# Nanobody variants against a putative Se/S carrier protein-like domain

The starting design is a nanobody that sits across the strands and flanking helices of a putative Se/S carrier protein-like domain-containing protein from Eubacteriales. All structures and effects here are computed predictions; binding has not been measured.

Target: MKSQQQNNVVIVTFYSISSCLMLNNKLKEIGIQSLIIPTPRDLSSSCGNSLATSIKNREALEKVIDEFDYEVDRVEDYCLYESDKLKEIL

Starting design: EVQLLESGGGLVQPGGSLRLSCAASGFSIRFNSMSWVRQAPGKGPEWVSGIRGSRATTYYADSVKGRFTISRDNSKNTLYLQMNSLRAEDTAVYYCAKYPFDGNLPIILYRGQGTLVTVSS

Numbering is sequential along each chain, not by an antibody scheme. In the binder's first loop, CDR1, Arg30 forms a salt bridge with target Asp66, and Ser33 hydrogen-bonds to Glu76. Between them, Phe31 rests on target Ile65 and Val75 and pairs with the Val75 backbone. In CDR2, Arg52 lies against target Arg74, Ser54 bonds to the Val72 backbone, and Arg55 leans on Tyr15. Pro100 of CDR3 meets target Leu43.

## The three binding loops

Changing the binder's phenylalanine 31 to isoleucine, glycine 53 to leucine and serine 54 to methionine is predicted to be deleterious. The mutant has no reliable placement, perhaps because it gives up the ring on target Ile65 and the hydroxyl bonded to Val72.

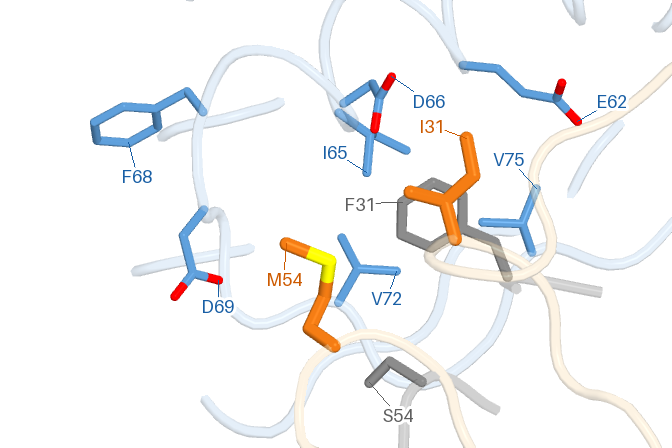
Phenylalanine 31 to isoleucine and serine 54 to methionine, with old side chains gray, new ones orange, and target residues, including Ile65, Val72 and Val75, blue. Throughout, dashed lines are the polar contacts of just the one model drawn; a bond that most other predictions lack is treated as absent in the text.

In CDR3, lysine 98 to asparagine, phenylalanine 101 to asparagine and tyrosine 110 to arginine are together predicted to be deleterious. The original residues at most graze the target and the new orientation is uncertain, so contacts offer no explanation.

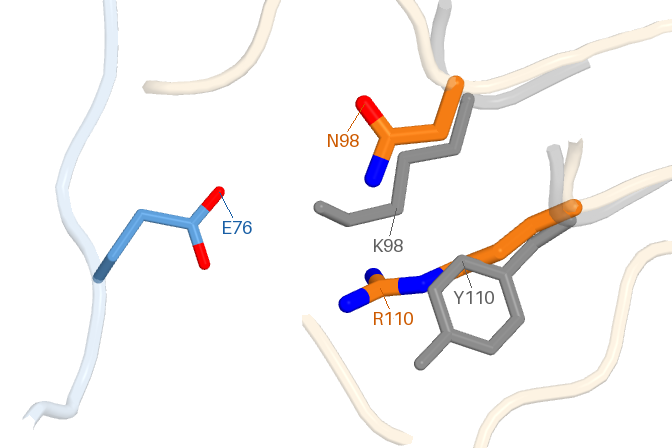
Lysine 98 to asparagine and tyrosine 110 to arginine near target Glu76, with the old binder superimposed.

For serine 33 to asparagine, arginine 55 to valine and phenylalanine 101 to asparagine, the predicted effect is deleterious. No dependable arrangement emerges; the contacts with target Glu76 and Tyr15 may be disturbed.

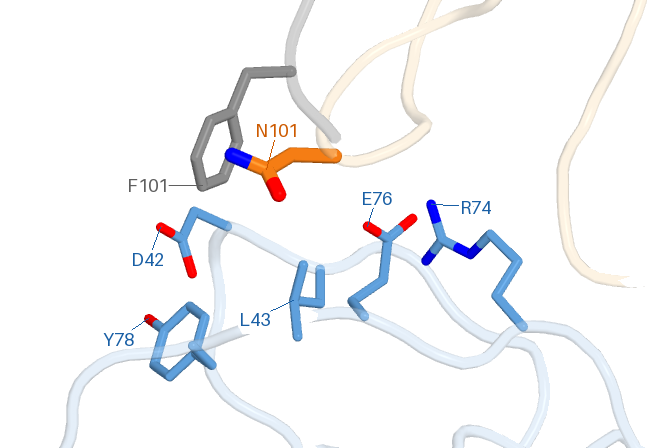
Phenylalanine 101 to asparagine beside target Asp42, Leu43 and Tyr78.

Phenylalanine 31 to glutamate alone is predicted to be deleterious. The mutant cannot be placed with confidence, plausibly because a carboxylate suits the nonpolar patch of target Ile65 and Val75 poorly, especially with acidic residues nearby.

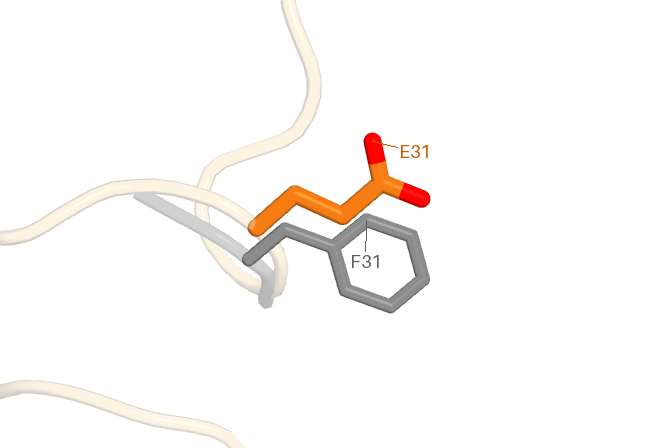
Phenylalanine 31 to glutamate, with the old binder superimposed and no target residue close enough to draw.

Combining serine 28 to aspartate, arginine 52 to lysine and glycine 53 to alanine is predicted to be deleterious. Ser28 skims target Glu62, which might repel an aspartate, but the mutant's position is too uncertain to tell.

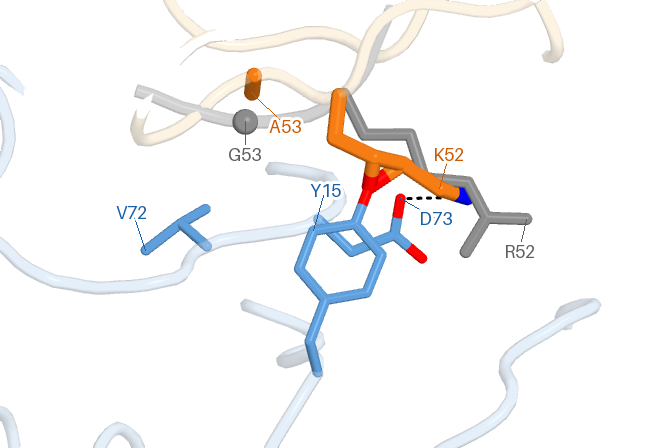
Arginine 52 to lysine and glycine 53 to alanine near target Tyr15, Val72 and Asp73, with the old binder superimposed.

Asparagine 32 to methionine, serine 33 to histidine and arginine 52 to tryptophan have a deleterious predicted effect. The bulkier side chains may fit poorly around target Glu76 and Arg74, though no trustworthy structure confirms this.

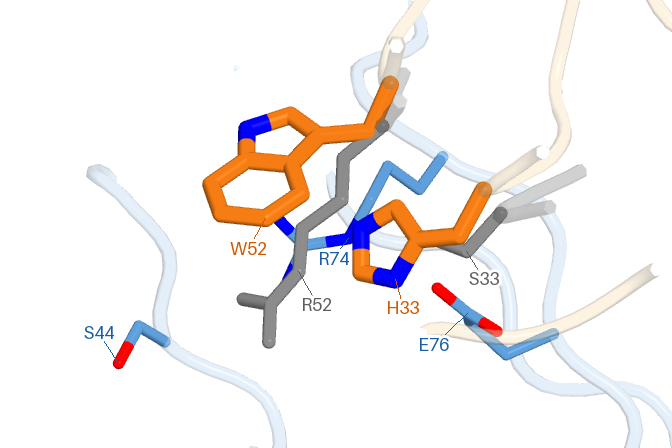
Arginine 52 to tryptophan and serine 33 to histidine beside target Ser44, Arg74 and Glu76.

## Around target Glu62 and the neighboring strand

A mutant carrying phenylalanine 27 to glutamine, asparagine 32 to isoleucine and tyrosine 110 to histidine is predicted to be neutral. It docks differently: Gln27, unlike Phe27, engages the target, bonding to the Asp73 backbone and touching Arg74. Ile32 meets target Val72, while position 110 still has no lasting contact. The starting design remains the running best.

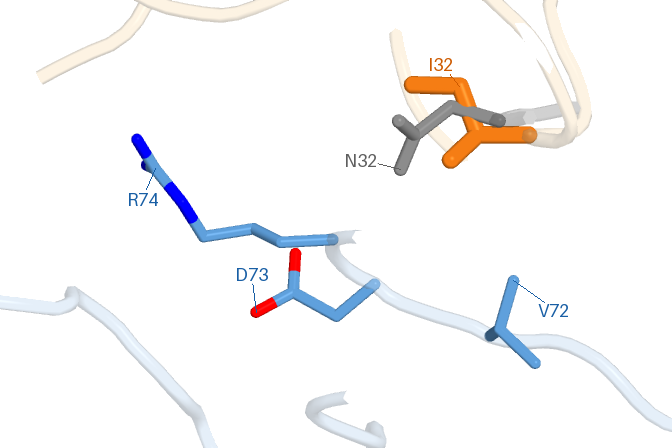
Asparagine 32 to isoleucine near target Val72, Asp73 and Arg74, with the old binder superimposed.

Asparagine 32 to tyrosine, arginine 52 to tyrosine and proline 100 to tyrosine are predicted to be strongly beneficial, and this mutant becomes the running best. Where Asn32 only brushes the target, Tyr32 covers Val75 and Glu76 and hydrogen-bonds to Arg58 and Glu62. Tyr52 stays on target Arg74, and position 100 moves from Leu43 to Asp77. As the binder shifts, Phe101 takes over target Leu43, and Ser33 adds bonds to Arg74 and Glu76. The broader interface probably underlies the gain, although no single mutation can be credited.

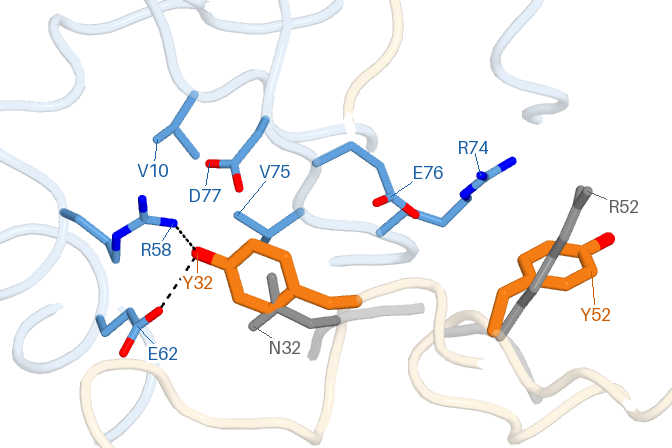
Asparagine 32 to tyrosine and arginine 52 to tyrosine among target Arg58, Glu62, Arg74, Val75 and Glu76.

On this background, serine 28 to asparagine, tyrosine 32 to histidine and serine 33 to tryptophan are predicted to be strongly deleterious. His32 keeps target Glu62 and Val75 but releases Arg58 and Glu76, and Trp33 lacks the serine's side-chain bonds to Arg74 and Glu76. New hydrogen bonds, including one from Asn28 to target Asp66, apparently do not compensate.

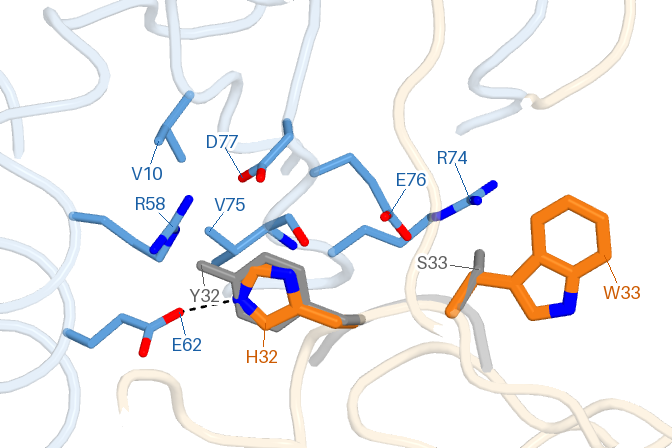
Tyrosine 32 to histidine and serine 33 to tryptophan among target Arg58, Glu62, Arg74 and Glu76.

The predicted effect of phenylalanine 27 to lysine, tyrosine 100 to arginine and leucine 109 to valine is strongly deleterious. Lys27 gains a salt bridge to target Asp77 but presses on Arg58, where like charges may repel. Arg100 still meets Asp77, whereas Val109 loses target Gln5 and Ser28 loses its backbone bond to Glu62.

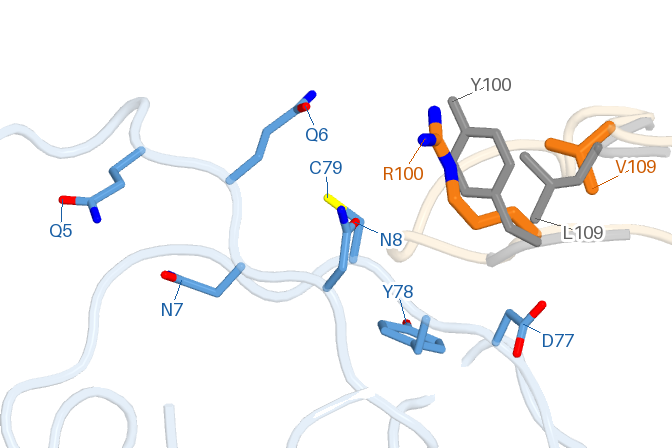
Tyrosine 100 to arginine and leucine 109 to valine near target Gln5, Asp77 and Cys79.

## CDR2 beside target Tyr15 and Arg74

Serine 54 to valine, alanine 56 to glycine and leucine 109 to serine are predicted to be beneficial, and all are carried forward. Val54 trades hydrogen bonds to target Tyr15 and Val72 for nonpolar contact with Val72, while keeping its backbone pairing with Asp73. Gly56 and Ser109 make no lasting contact. Phe31 leaves target Val72 and settles against Glu62 and Asp66, so a snugger fit may contribute.

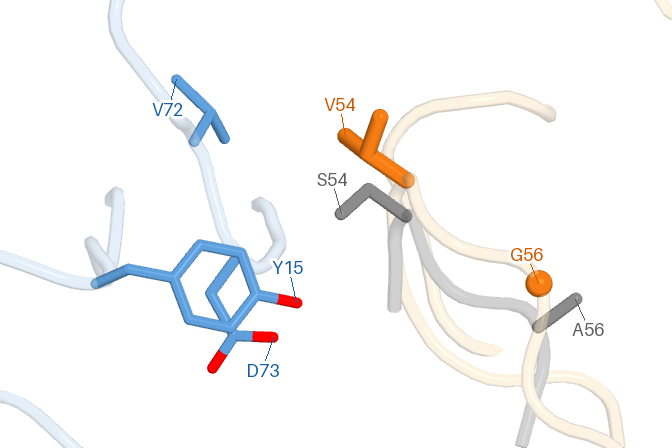
Serine 54 to valine and alanine 56 to glycine beside target Tyr15, Val72 and Asp73.

Introducing valine 54 to phenylalanine, arginine 55 to methionine and lysine 98 to histidine is predicted to be deleterious. Each removes a potentially useful interaction: Phe54 no longer rests on target Val72, Met55 scarcely reaches Tyr15, and His98 touches Asp77 without the lysine's salt bridge.

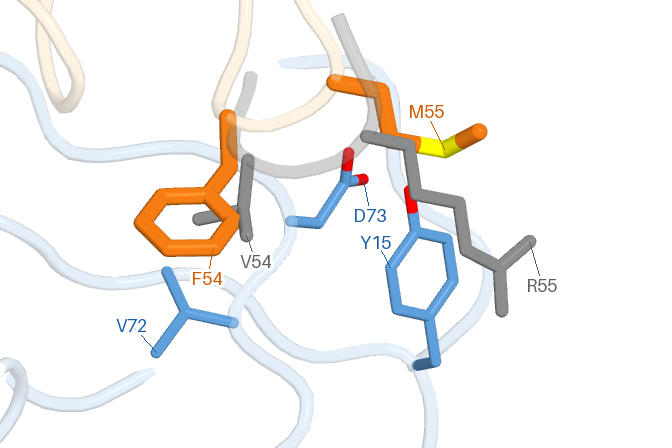
Valine 54 to phenylalanine and arginine 55 to methionine beside target Tyr15, Val72 and Asp73.

Reverting tyrosine 52 to arginine is predicted to be beneficial and gives a new running best. The tyrosine by now only grazes target Arg74, whereas arginine lies against it. That closer contact seems to outweigh both the like charges and the loss of the Tyr32 bond to target Arg58.

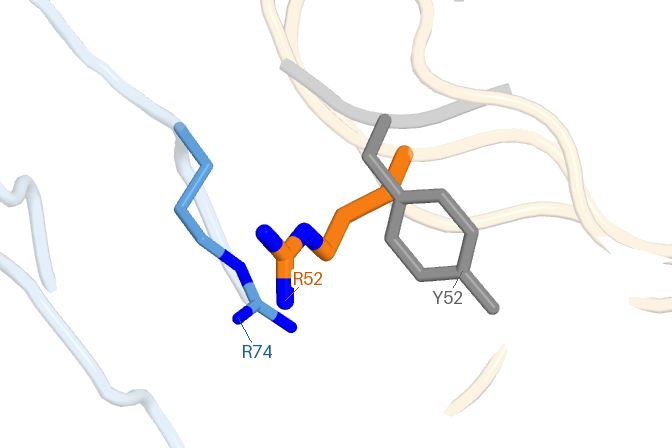
Tyrosine 52 to arginine beside target Arg74.

## Around target Arg58 and Asp77

Phenylalanine 27 to isoleucine, arginine 30 to leucine and tyrosine 110 to arginine are jointly predicted to be deleterious. Ile27 leans on target Arg58, but neither Leu30 nor Arg110 holds a contact. Losing the Arg30 salt bridge to target Asp66 is a plausible cause, even though Arg52 gains one with Asp73.

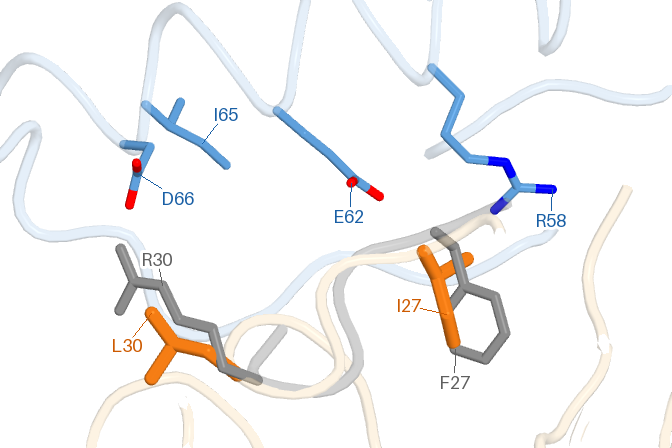
Phenylalanine 27 to isoleucine and arginine 30 to leucine along target Arg58, Glu62, Ile65 and Asp66.

With tyrosine 32 to arginine, tyrosine 99 to threonine and tyrosine 100 to leucine, the predicted effect is strongly deleterious. Arg32 forms salt bridges with target Glu62 and Asp77 but sits near the positive Arg58. Leu100 leaves target Asp77 and Cys79 for Leu43 and Glu76, while position 99 stays marginal. The binder shifts, breaking the bonds from Ser28 to target Glu62 and from Ser33 to Glu76, which may cost more than the salt bridges return.

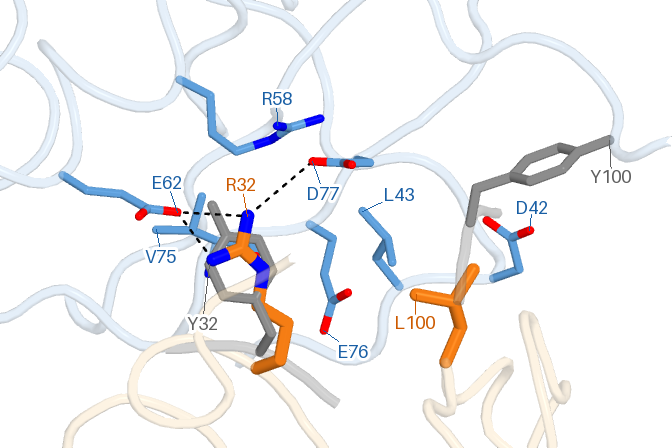
Tyrosine 32 to arginine and tyrosine 100 to leucine among target Leu43, Arg58, Glu62 and Asp77.

Changing phenylalanine 27 to aspartate, arginine 52 to serine and glycine 53 to tyrosine is predicted to be strongly deleterious. Serine may be too short to reach target Arg74, and tyrosine may crowd Asp73, but without a reliable placement both ideas remain conjecture.

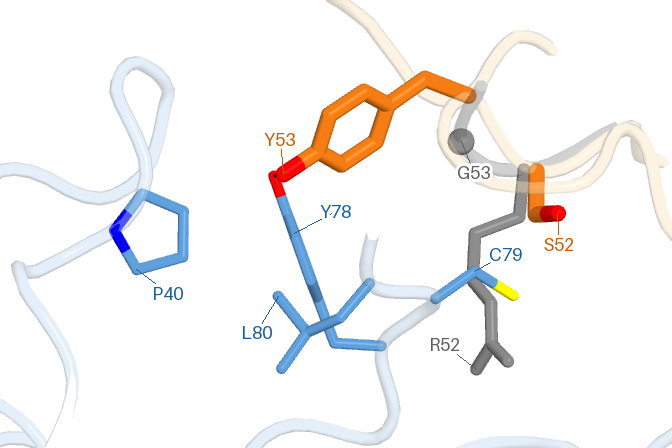
Glycine 53 to tyrosine and arginine 52 to serine near target Pro40, Tyr78, Cys79 and Leu80, with the old binder superimposed.

Serine 109 to asparagine is predicted to be neutral and is not kept. Both side chains merely skim the target, and Tyr100 exchanges contact with target Cys79 for Asn7.

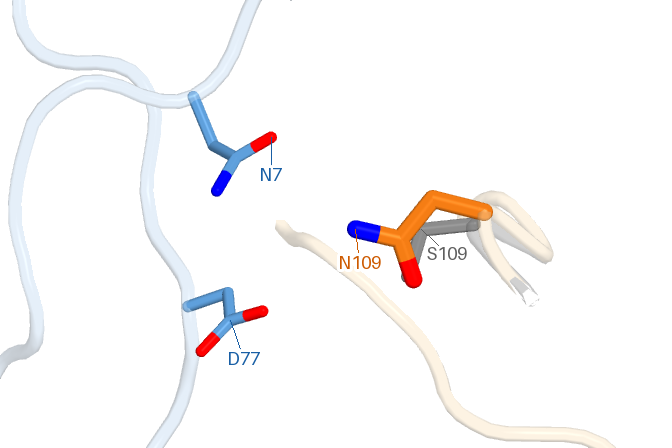
Serine 109 to asparagine near target Asn7 and Asp77.

## The interface as a whole

The best design differs from the start by Tyr32, Val54, Gly56, Tyr100 and Ser109. This combination is predicted to be strongly beneficial, and its interface is modelled with confidence.

Final design: EVQLLESGGGLVQPGGSLRLSCAASGFSIRFYSMSWVRQAPGKGPEWVSGIRGVRGTTYYADSVKGRFTISRDNSKNTLYLQMNSLRAEDTAVYYCAKYYFDGNLPIISYRGQGTLVTVSS

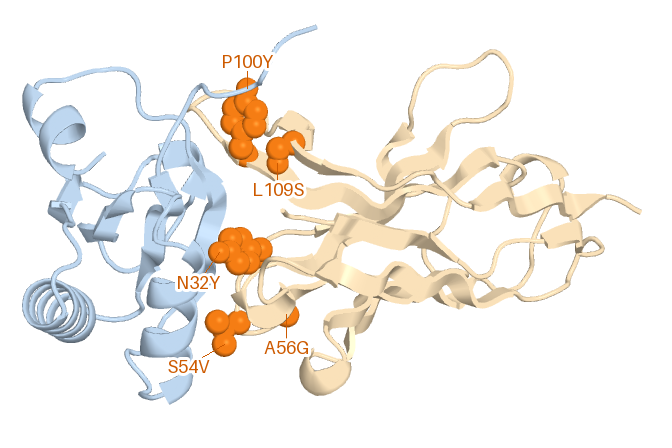
The final complex, with the target pale blue, the binder pale orange and side chains that differ from the start as orange spheres.

The predictions favor a binder that follows the target strand from Asp73 to Tyr78, with backbone pairing from positions 31, 54 and 101. In CDR1, they favor a nonpolar ring at 31 over target Ile65 and Val75, a tyrosine at 32 that both packs and bonds to Glu62, a small hydroxyl at 33 for Arg74 and Glu76, and a positive charge at 30 for Asp66. In CDR2, they favor arginines at 52 and 55 against target Arg74 and Tyr15, glycine at 53, and a compact nonpolar residue at 54. In CDR3, Lys98 pairs with target Asp77, and aromatic rings at 100 and 101 cover the surface from Leu43 to Cys79.

Single mutations argue against glutamate at 31, prefer arginine to tyrosine at 52, and show some tolerance at 109. The other preferences rest on combined mutations and are less certain. With that caution, the predictions disfavor bulky residues at 33 and 53, removal of the charges at 30 and 98, and new positive charges at 27 or 32 beside target Arg58.